Researcher: The target is a DUF3630 family protein from Gammaproteobacteria, with this sequence: MTRSVTGRLKEDPKVIVERLVRLADKHDVEFEGDSEKGYAKGKGFHVEYLVVGESCTLTVTKKPLLIPWSLVESQLEKLFND

The starting nanobody, numbered sequentially along its chain, is: EVQLQASGGGLVQAGGSLRLSCAASGSSFRVKSMAWYRQSPGKERELVAKSRGDIREIADSVKGRFTISNDAAKNTVDLQMNSLKPEDTAVYYCNAFVRRENGNSVRARNVWGQGTQVTVSS

Structure prediction before any mutation:
Amino acid sequence: MTRSVTGRLKEDPKVIVERLVRLADKHDVEFEGDSEKGYAKGKGFHVEYLVVGESCTLTVTKKPLLIPWSLVESQLEKLFND
Amino acid sequence: EVQLQASGGGLVQAGGSLRLSCAASGSSFRVKSMAWYRQSPGKERELVAKSRGDIREIADSVKGRFTISNDAAKNTVDLQMNSLKPEDTAVYYCNAFVRRENGNSVRARNVWGQGTQVTVSS
Repeated sequence: MTRSVTGRLKEDPKVIVERLVRLADKHDVEFEGDSEKGYAKGKGFHVEYLVVGESCTLTVTKKPLLIPWSLVESQLEKLFND
Repeated sequence: EVQLQASGGGLVQAGGSLRLSCAASGSSFRVKSMAWYRQSPGKERELVAKSRGDIREIADSVKGRFTISNDAAKNTVDLQMNSLKPEDTAVYYCNAFVRRENGNSVRARNVWGQGTQVTVSS
């Protein structure tokens, strides 16, 4: 199952991507990408991102079974709001 | 490519000491963390100690006996193991979480050493 969240924020979409990179670094989650696209994986998650203009789409392609999608979506939406 | 080279394992009697050392080498990389894990036959690999910036994590089973230290300029991490017990017998693996930047791209990956046997006899 795959779920996506797309955000348009008052801030530069690159700020959202930088927050994702910092979270991956903090938790030692594997990461590959640049300021426009990439992915992270670890701790049972696979997450991809794509920046187009002022929009950033975060897509979760894998999550741990016991973590509900509502929690995953809530955490993804927080990356758009600081 | 980043490679880890570890040394210092071997056979020691209970109550003795060993010092493990691990160095990361390669080009165009930064080490974000370095750690020592261990694995006994039939058990899952477990964290022994980890160094990330100024933060040190030590497994409860070895607190007071093992000390982790690092040299960021040399990308090395050492594990001083004192008061060794037969239960500490395992293959010890060095691990590093390494960040590389290539042009506009960032890549962060775990790198593992091949492991070194530590055997503590009673």

Modeller: All structures and binding changes here are computed predictions, not laboratory measurements.

Researcher: What does aspartate in place of Ser105, in the binder's CDR3, do?

Modeller: Predicted binding is reduced. Ser105 only grazes the target's Gly33 and Asp34, and the variant has no reliable pose from which to read new contacts. A carboxylate beside Asp34 may be repelled. The starting design remains the template, the best design so far and the one that receives the next edits.

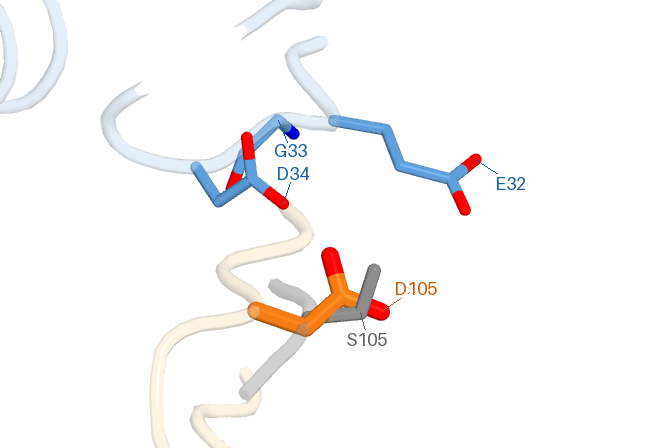
Aspartate in place of Ser105, with the old side chain gray, the new one orange, and target Glu32, Gly33 and Asp34 blue. The close-ups each come from a single predicted structure, whose polar contacts are dashed; the description keeps to bonds found in a majority of the models.

Researcher: What about alanine in place of Ser33 in CDR1, with methionine in place of Phe97, serine in place of Val106 and glycine in place of Arg109 in CDR3?

Modeller: That variant is predicted to bind worse. In the template, Phe97 rests against target Asp28, Val29 and Glu30, Val106 touches target Phe31, and Arg109 forms salt bridges with target Glu30 and Glu32. Smaller side chains could give up that coverage, but the new placement is uncertain and no single edit can be blamed.

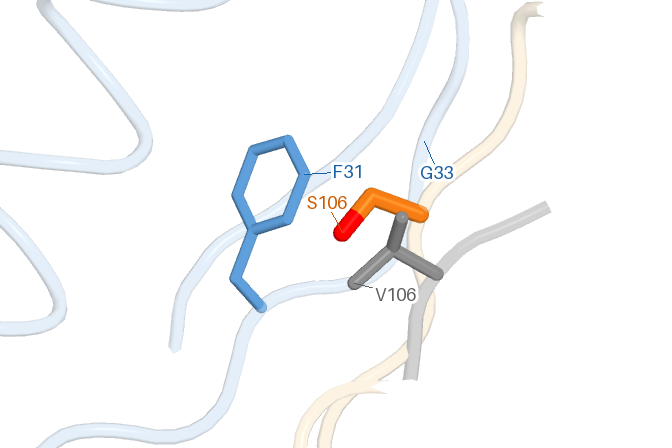
Serine in place of Val106, beside target Phe31 and Gly33.

Researcher: And aspartate in place of Asn110, in CDR3?

Modeller: The edit is predicted to be deleterious. Asn110 hydrogen-bonds through its backbone to target Glu30. Aspartate has nearly the same shape, so its negative charge near Glu30 and Asp28 is the likely problem, though there is no dependable pose to confirm it.

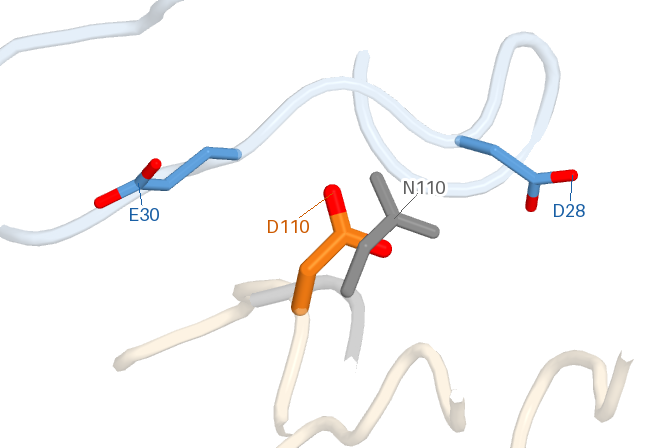
Aspartate in place of Asn110, with target Asp28 and Glu30.

Researcher: Suppose CDR3 takes leucine in place of both Phe97 and Arg99, glutamine in place of Arg107 and tyrosine in place of Arg109.

Modeller: Predicted binding is reduced. The template's arginines all meet acidic target residues: Arg99 pairs with Asp25, Arg107 lies against Glu32, and Arg109 pairs with Glu30 and Glu32. Removing so much positive charge at once may be costly, but the variant's own contacts are unresolved.

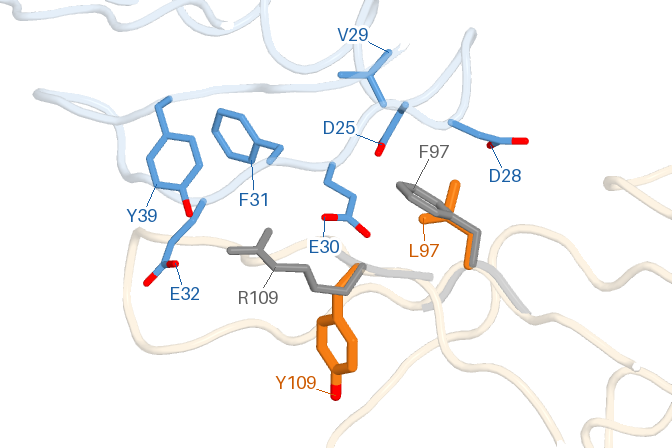
Leucine in place of Phe97 and tyrosine in place of Arg109, overlaid on the template's pose near target Asp28, Glu30 and Glu32.

Researcher: How about arginine in place of Ser33, isoleucine in place of Phe97, and lysine in place of both Arg109 and Asn110?

Modeller: It is predicted to bind worse, and it cannot be placed reliably. Ser33 barely reaches target Asp28, so arginine might seem a good partner there, yet added positive charge is not enough in this combination. The variant also gives up Phe97's ring and the arginine that hydrogen-bonds to target Tyr39 and the Phe31 backbone.

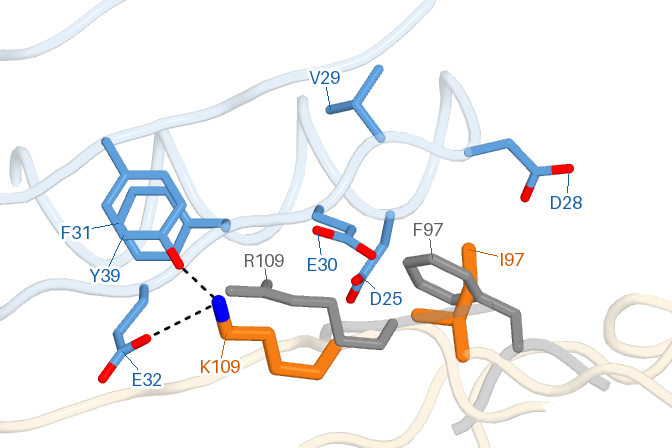
Lysine in place of Arg109 and isoleucine in place of Phe97, with target Asp28 through Glu32 and Tyr39.

Researcher: What of glutamate in place of Lys32 in CDR1, arginine in place of Lys50 and tryptophan in place of Arg52 in CDR2, and lysine in place of Val106?

Modeller: Together they are predicted to be deleterious. Lys32 forms a salt bridge with target Asp25, as Lys50 does with target Asp28. Glutamate would turn the first attraction into repulsion, a plausible cause, though with several edits and no trustworthy pose it is only an inference.

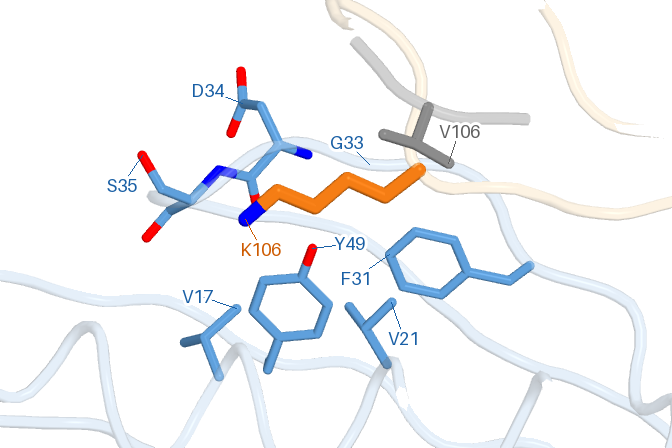
Lysine in place of Val106, overlaid on the template's pose among target Val17, Val21, Phe31 and Gly33.

Researcher: Take tyrosine in place of both Arg52 and Val106, asparagine in place of Arg99 and isoleucine in place of Arg109.

Modeller: Predicted binding is reduced. The edits remove the charges that Arg99 and Arg109 offer to target Asp25, Glu30 and Glu32, and put a large ring where valine meets target Phe31. Either could matter, and no clear binding arrangement emerges to separate them.

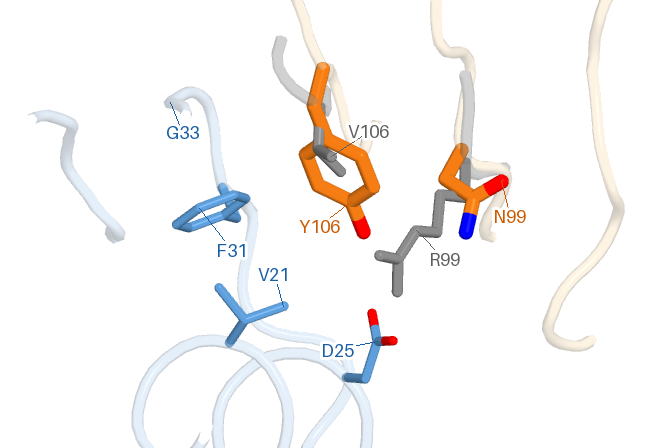
Tyrosine in place of Val106 and asparagine in place of Arg99, overlaid on the template's pose by target Val21, Asp25, Phe31 and Gly33.

Researcher: And just tyrosine in place of Arg99 with valine in place of Arg109?

Modeller: This pair is predicted to be deleterious. Neither uncharged side chain can reproduce the arginines' salt bridges to the target's acids. Presumably nothing makes up for them here, although the modelled complex is too uncertain to tell.

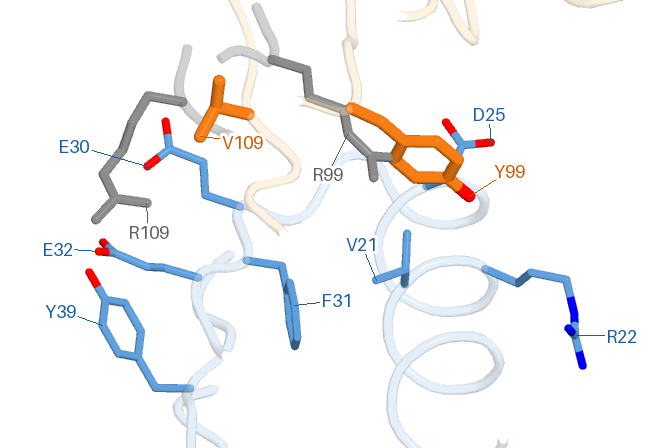
Valine in place of Arg109 and tyrosine in place of Arg99, with target Asp25, Glu30, Glu32 and Tyr39.

Researcher: What happens with tryptophan in place of Arg107?

Modeller: The nanobody is predicted to bind worse. Arg107 lies along target Glu32, where a flexible, positive side chain is a natural match. A rigid, neutral indole probably suits that spot less well, but its contacts cannot be assigned with confidence.

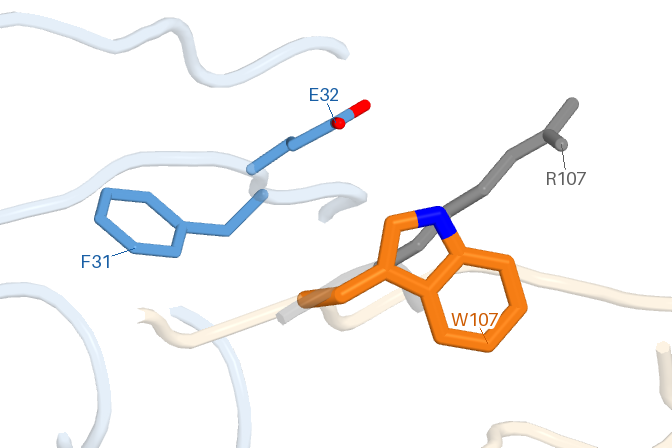
Tryptophan in place of Arg107, next to target Phe31 and Glu32.

Researcher: Consider tyrosine in place of Lys50, tryptophan in place of Arg99, histidine in place of Ser105 and glutamate in place of Arg109.

Modeller: Predicted binding is reduced, with no well-defined pose. Target Asp28 and Asp25 lose Lys50 and Arg99 as partners, and an acid replaces the arginine facing target Glu30 and Glu32. Poorer charge matching is a reasonable guess for the set as a whole.

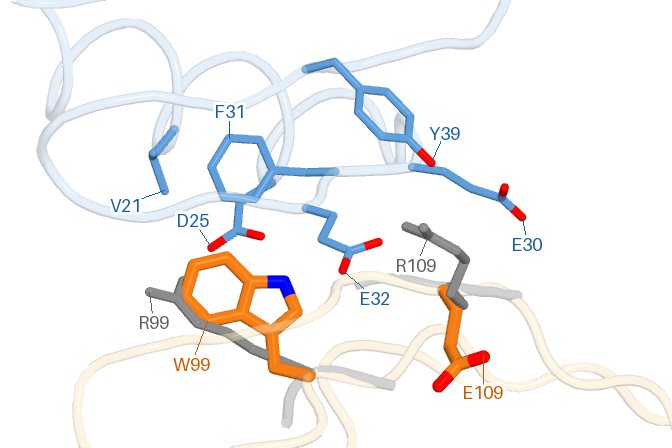
Tryptophan in place of Arg99 and glutamate in place of Arg109, overlaid on the template's pose near target Asp25, Glu30 and Glu32.

Researcher: What about arginine in place of Lys50, with aspartate in place of Phe97, leucine in place of Ser105 and valine in place of Ala108 in CDR3?

Modeller: The variant is predicted to bind worse. Aspartate would put a negative charge where Phe97 covers target Asp28 and Glu30, which may be unfavorable. With the placement in doubt and the edits combined, valine's own effect is unknown.

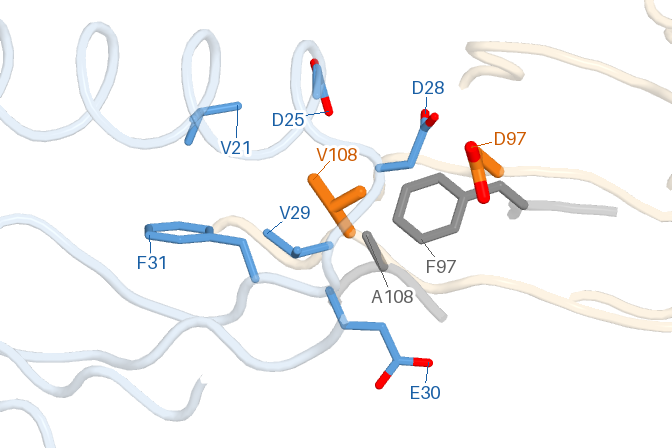
Valine in place of Ala108 and aspartate in place of Phe97, with target Val21, Asp25 and Asp28 through Phe31.

Researcher: And leucine in place of Ala108, alone?

Modeller: Predicted binding is greatly improved. Alanine offers only a backbone hydrogen bond to the backbone of target Phe31. Leucine keeps it and also nestles against target Ala24, Asp25 and Phe31, apparently filling space between helix and strand.

Elsewhere, the binder's Arg52 gains a salt bridge to Asp25 while Arg99 loses its own, and Val106 stops packing against Phe31. This variant becomes the template.

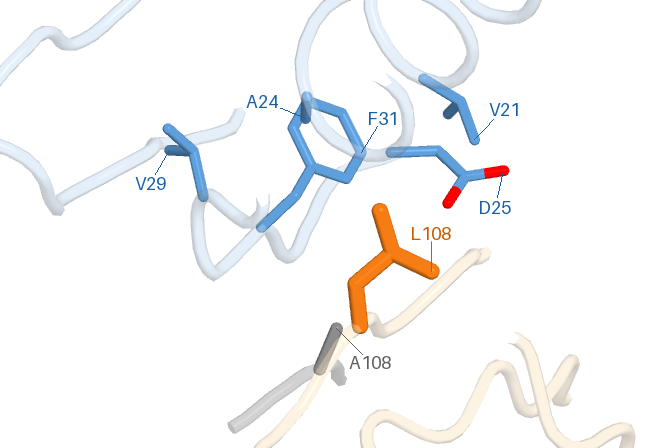
Leucine in place of Ala108, among target Val21, Ala24, Asp25, Val29 and Phe31.

Researcher: On that template, what does aspartate in place of Arg109 do?

Modeller: It is predicted to be deleterious. Arginine forms a salt bridge with target Glu32 and hydrogen-bonds to target Tyr39 and the Phe31 backbone, whereas aspartate merely rests against target Glu30. The pose shifts, and the binder's Arg107 loses the salt bridge it has with Glu32 in this template. Repulsion from the glutamates is a likely reason, and the edit is dropped.

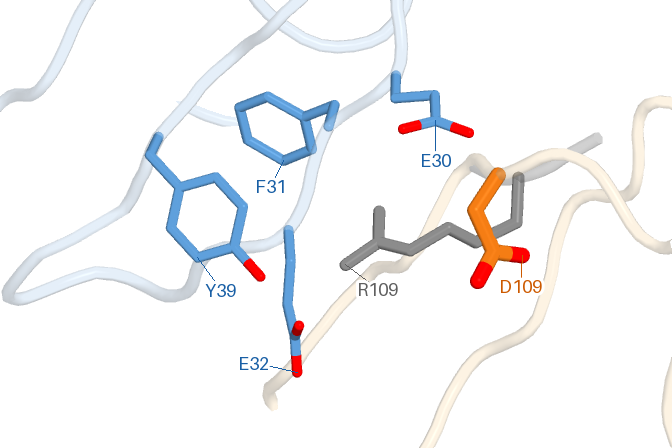
Aspartate in place of Arg109, with target Glu30, Phe31, Glu32 and Tyr39.

Researcher: How about isoleucine in place of Val106 with histidine in place of Arg109?

Modeller: That variant is predicted to bind better and becomes the template. Like valine, Ile106 touches target Val21 and makes a main-chain hydrogen bond with target Gly33, and the binder's Leu108 now reaches Val21 too. His109 only brushes target Glu30, giving up arginine's polar contacts, and Arg107's salt bridge is lost.

Better nonpolar packing may outweigh those losses, though neither edit is isolated. Since Arg109 proves replaceable here, aspartate's problem probably lies more in its negative charge.

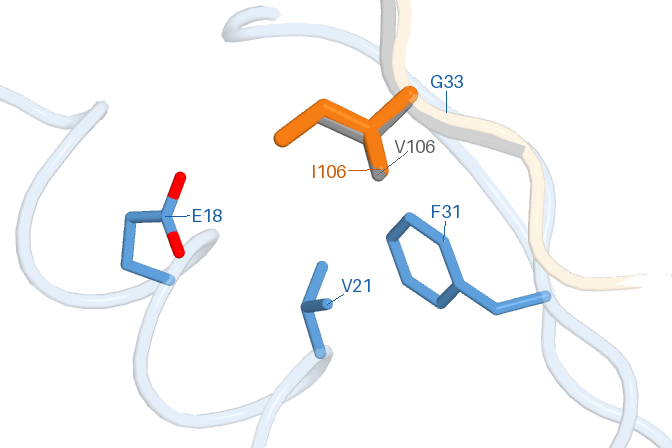
Isoleucine in place of Val106, with target Glu18, Val21, Phe31 and Gly33.

Researcher: What does leucine in place of Phe97 do by itself?

Modeller: Predicted binding is sharply reduced. The ring spans target Asp28, Val29 and Glu30, while leucine reaches only Asp28, and the binder's Leu108 loses touch with target Val21. New contacts form from binder Ser33, Arg52 and Asn110 to target Asp28, Lys26 and Glu30, respectively, but seem not to repay the lost packing. The template keeps Phe97.

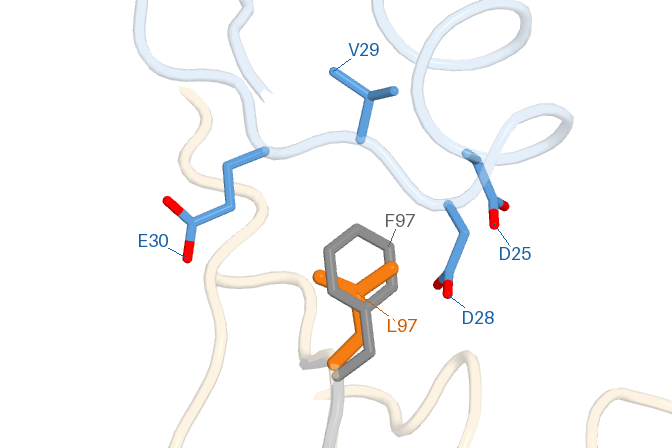
Leucine in place of Phe97, with target Asp25, Asp28, Val29 and Glu30.

Researcher: And threonine in place of Lys32, leucine in place of Phe97, isoleucine in place of Ser105 and histidine in place of Asn110?

Modeller: The combination is predicted to be beneficial, and it is carried forward. Thr32 trades lysine's salt bridge with target Asp25 for a hydrogen bond, and Leu97 now leans on Asp25 as well. Ile105 gives up serine's hydrogen bond to the target's Gly33 backbone and makes little contact. His110 keeps the backbone hydrogen bond to target Glu30, lies against Asp28 and Glu30, and hydrogen-bonds to the Asp28 backbone. The binder's Arg107 regains its salt bridge with target Glu32, though Leu108 leaves target Val21.

Histidine may cover the surface that Phe97 vacates, which would explain why leucine is tolerated here, but no variant tests that separately.

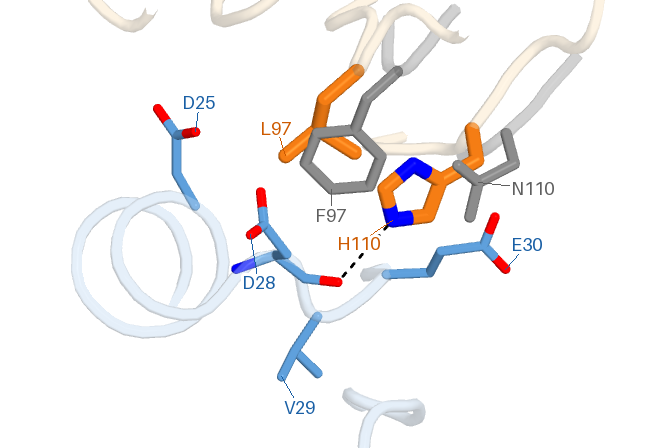
Leucine in place of Phe97 and histidine in place of Asn110, with target Asp25, Asp28, Val29 and Glu30.

Researcher: Which design is best overall?

Modeller: That one, which differs from the start at Thr32, Leu97, Ile105, Ile106, Leu108, His109 and His110. It is predicted to bind far better than the starting nanobody, with a confidently modelled interface. Its sequence is: EVQLQASGGGLVQAGGSLRLSCAASGSSFRVTSMAWYRQSPGKERELVAKSRGDIREIADSVKGRFTISNDAAKNTVDLQMNSLKPEDTAVYYCNALVRRENGNIIRLHHVWGQGTQVTVSS

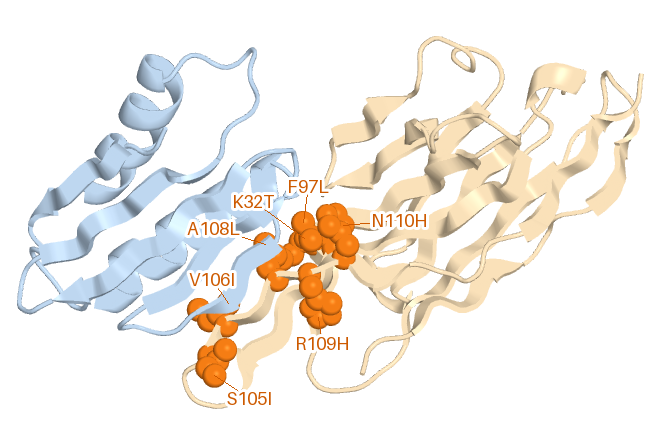
The whole final complex, with the target pale blue, the binder pale orange and side chains that differ from the start as orange spheres.

Researcher: So what does this target want from a binder?

Modeller: The predictions favor a CDR3 whose backbone pairs with the target's strand at Phe31 and Gly33, while aliphatic side chains pack between that strand and the helix bearing Val21 and Ala24. Leucine at binder position 108 has the clearest support, and isoleucine at 106 fits the same pattern.

Around that core, they favor positive or hydrogen-bonding partners for the target's acids: binder Lys50 and Arg52 for Asp28, Arg52 and Thr32 for Asp25, Arg99 for Glu18, and Arg107 for Glu32. The target's stretch from Asp28 to Glu30 appears to need covering, whether by binder Phe97 or by His110 in the final combination.

They disfavor aspartate at binder positions 105, 109 and 110, tryptophan at 107, and leucine at 97 without accompanying edits. Individual salt bridges can be given up, seemingly when packing or hydrogen bonds compensate.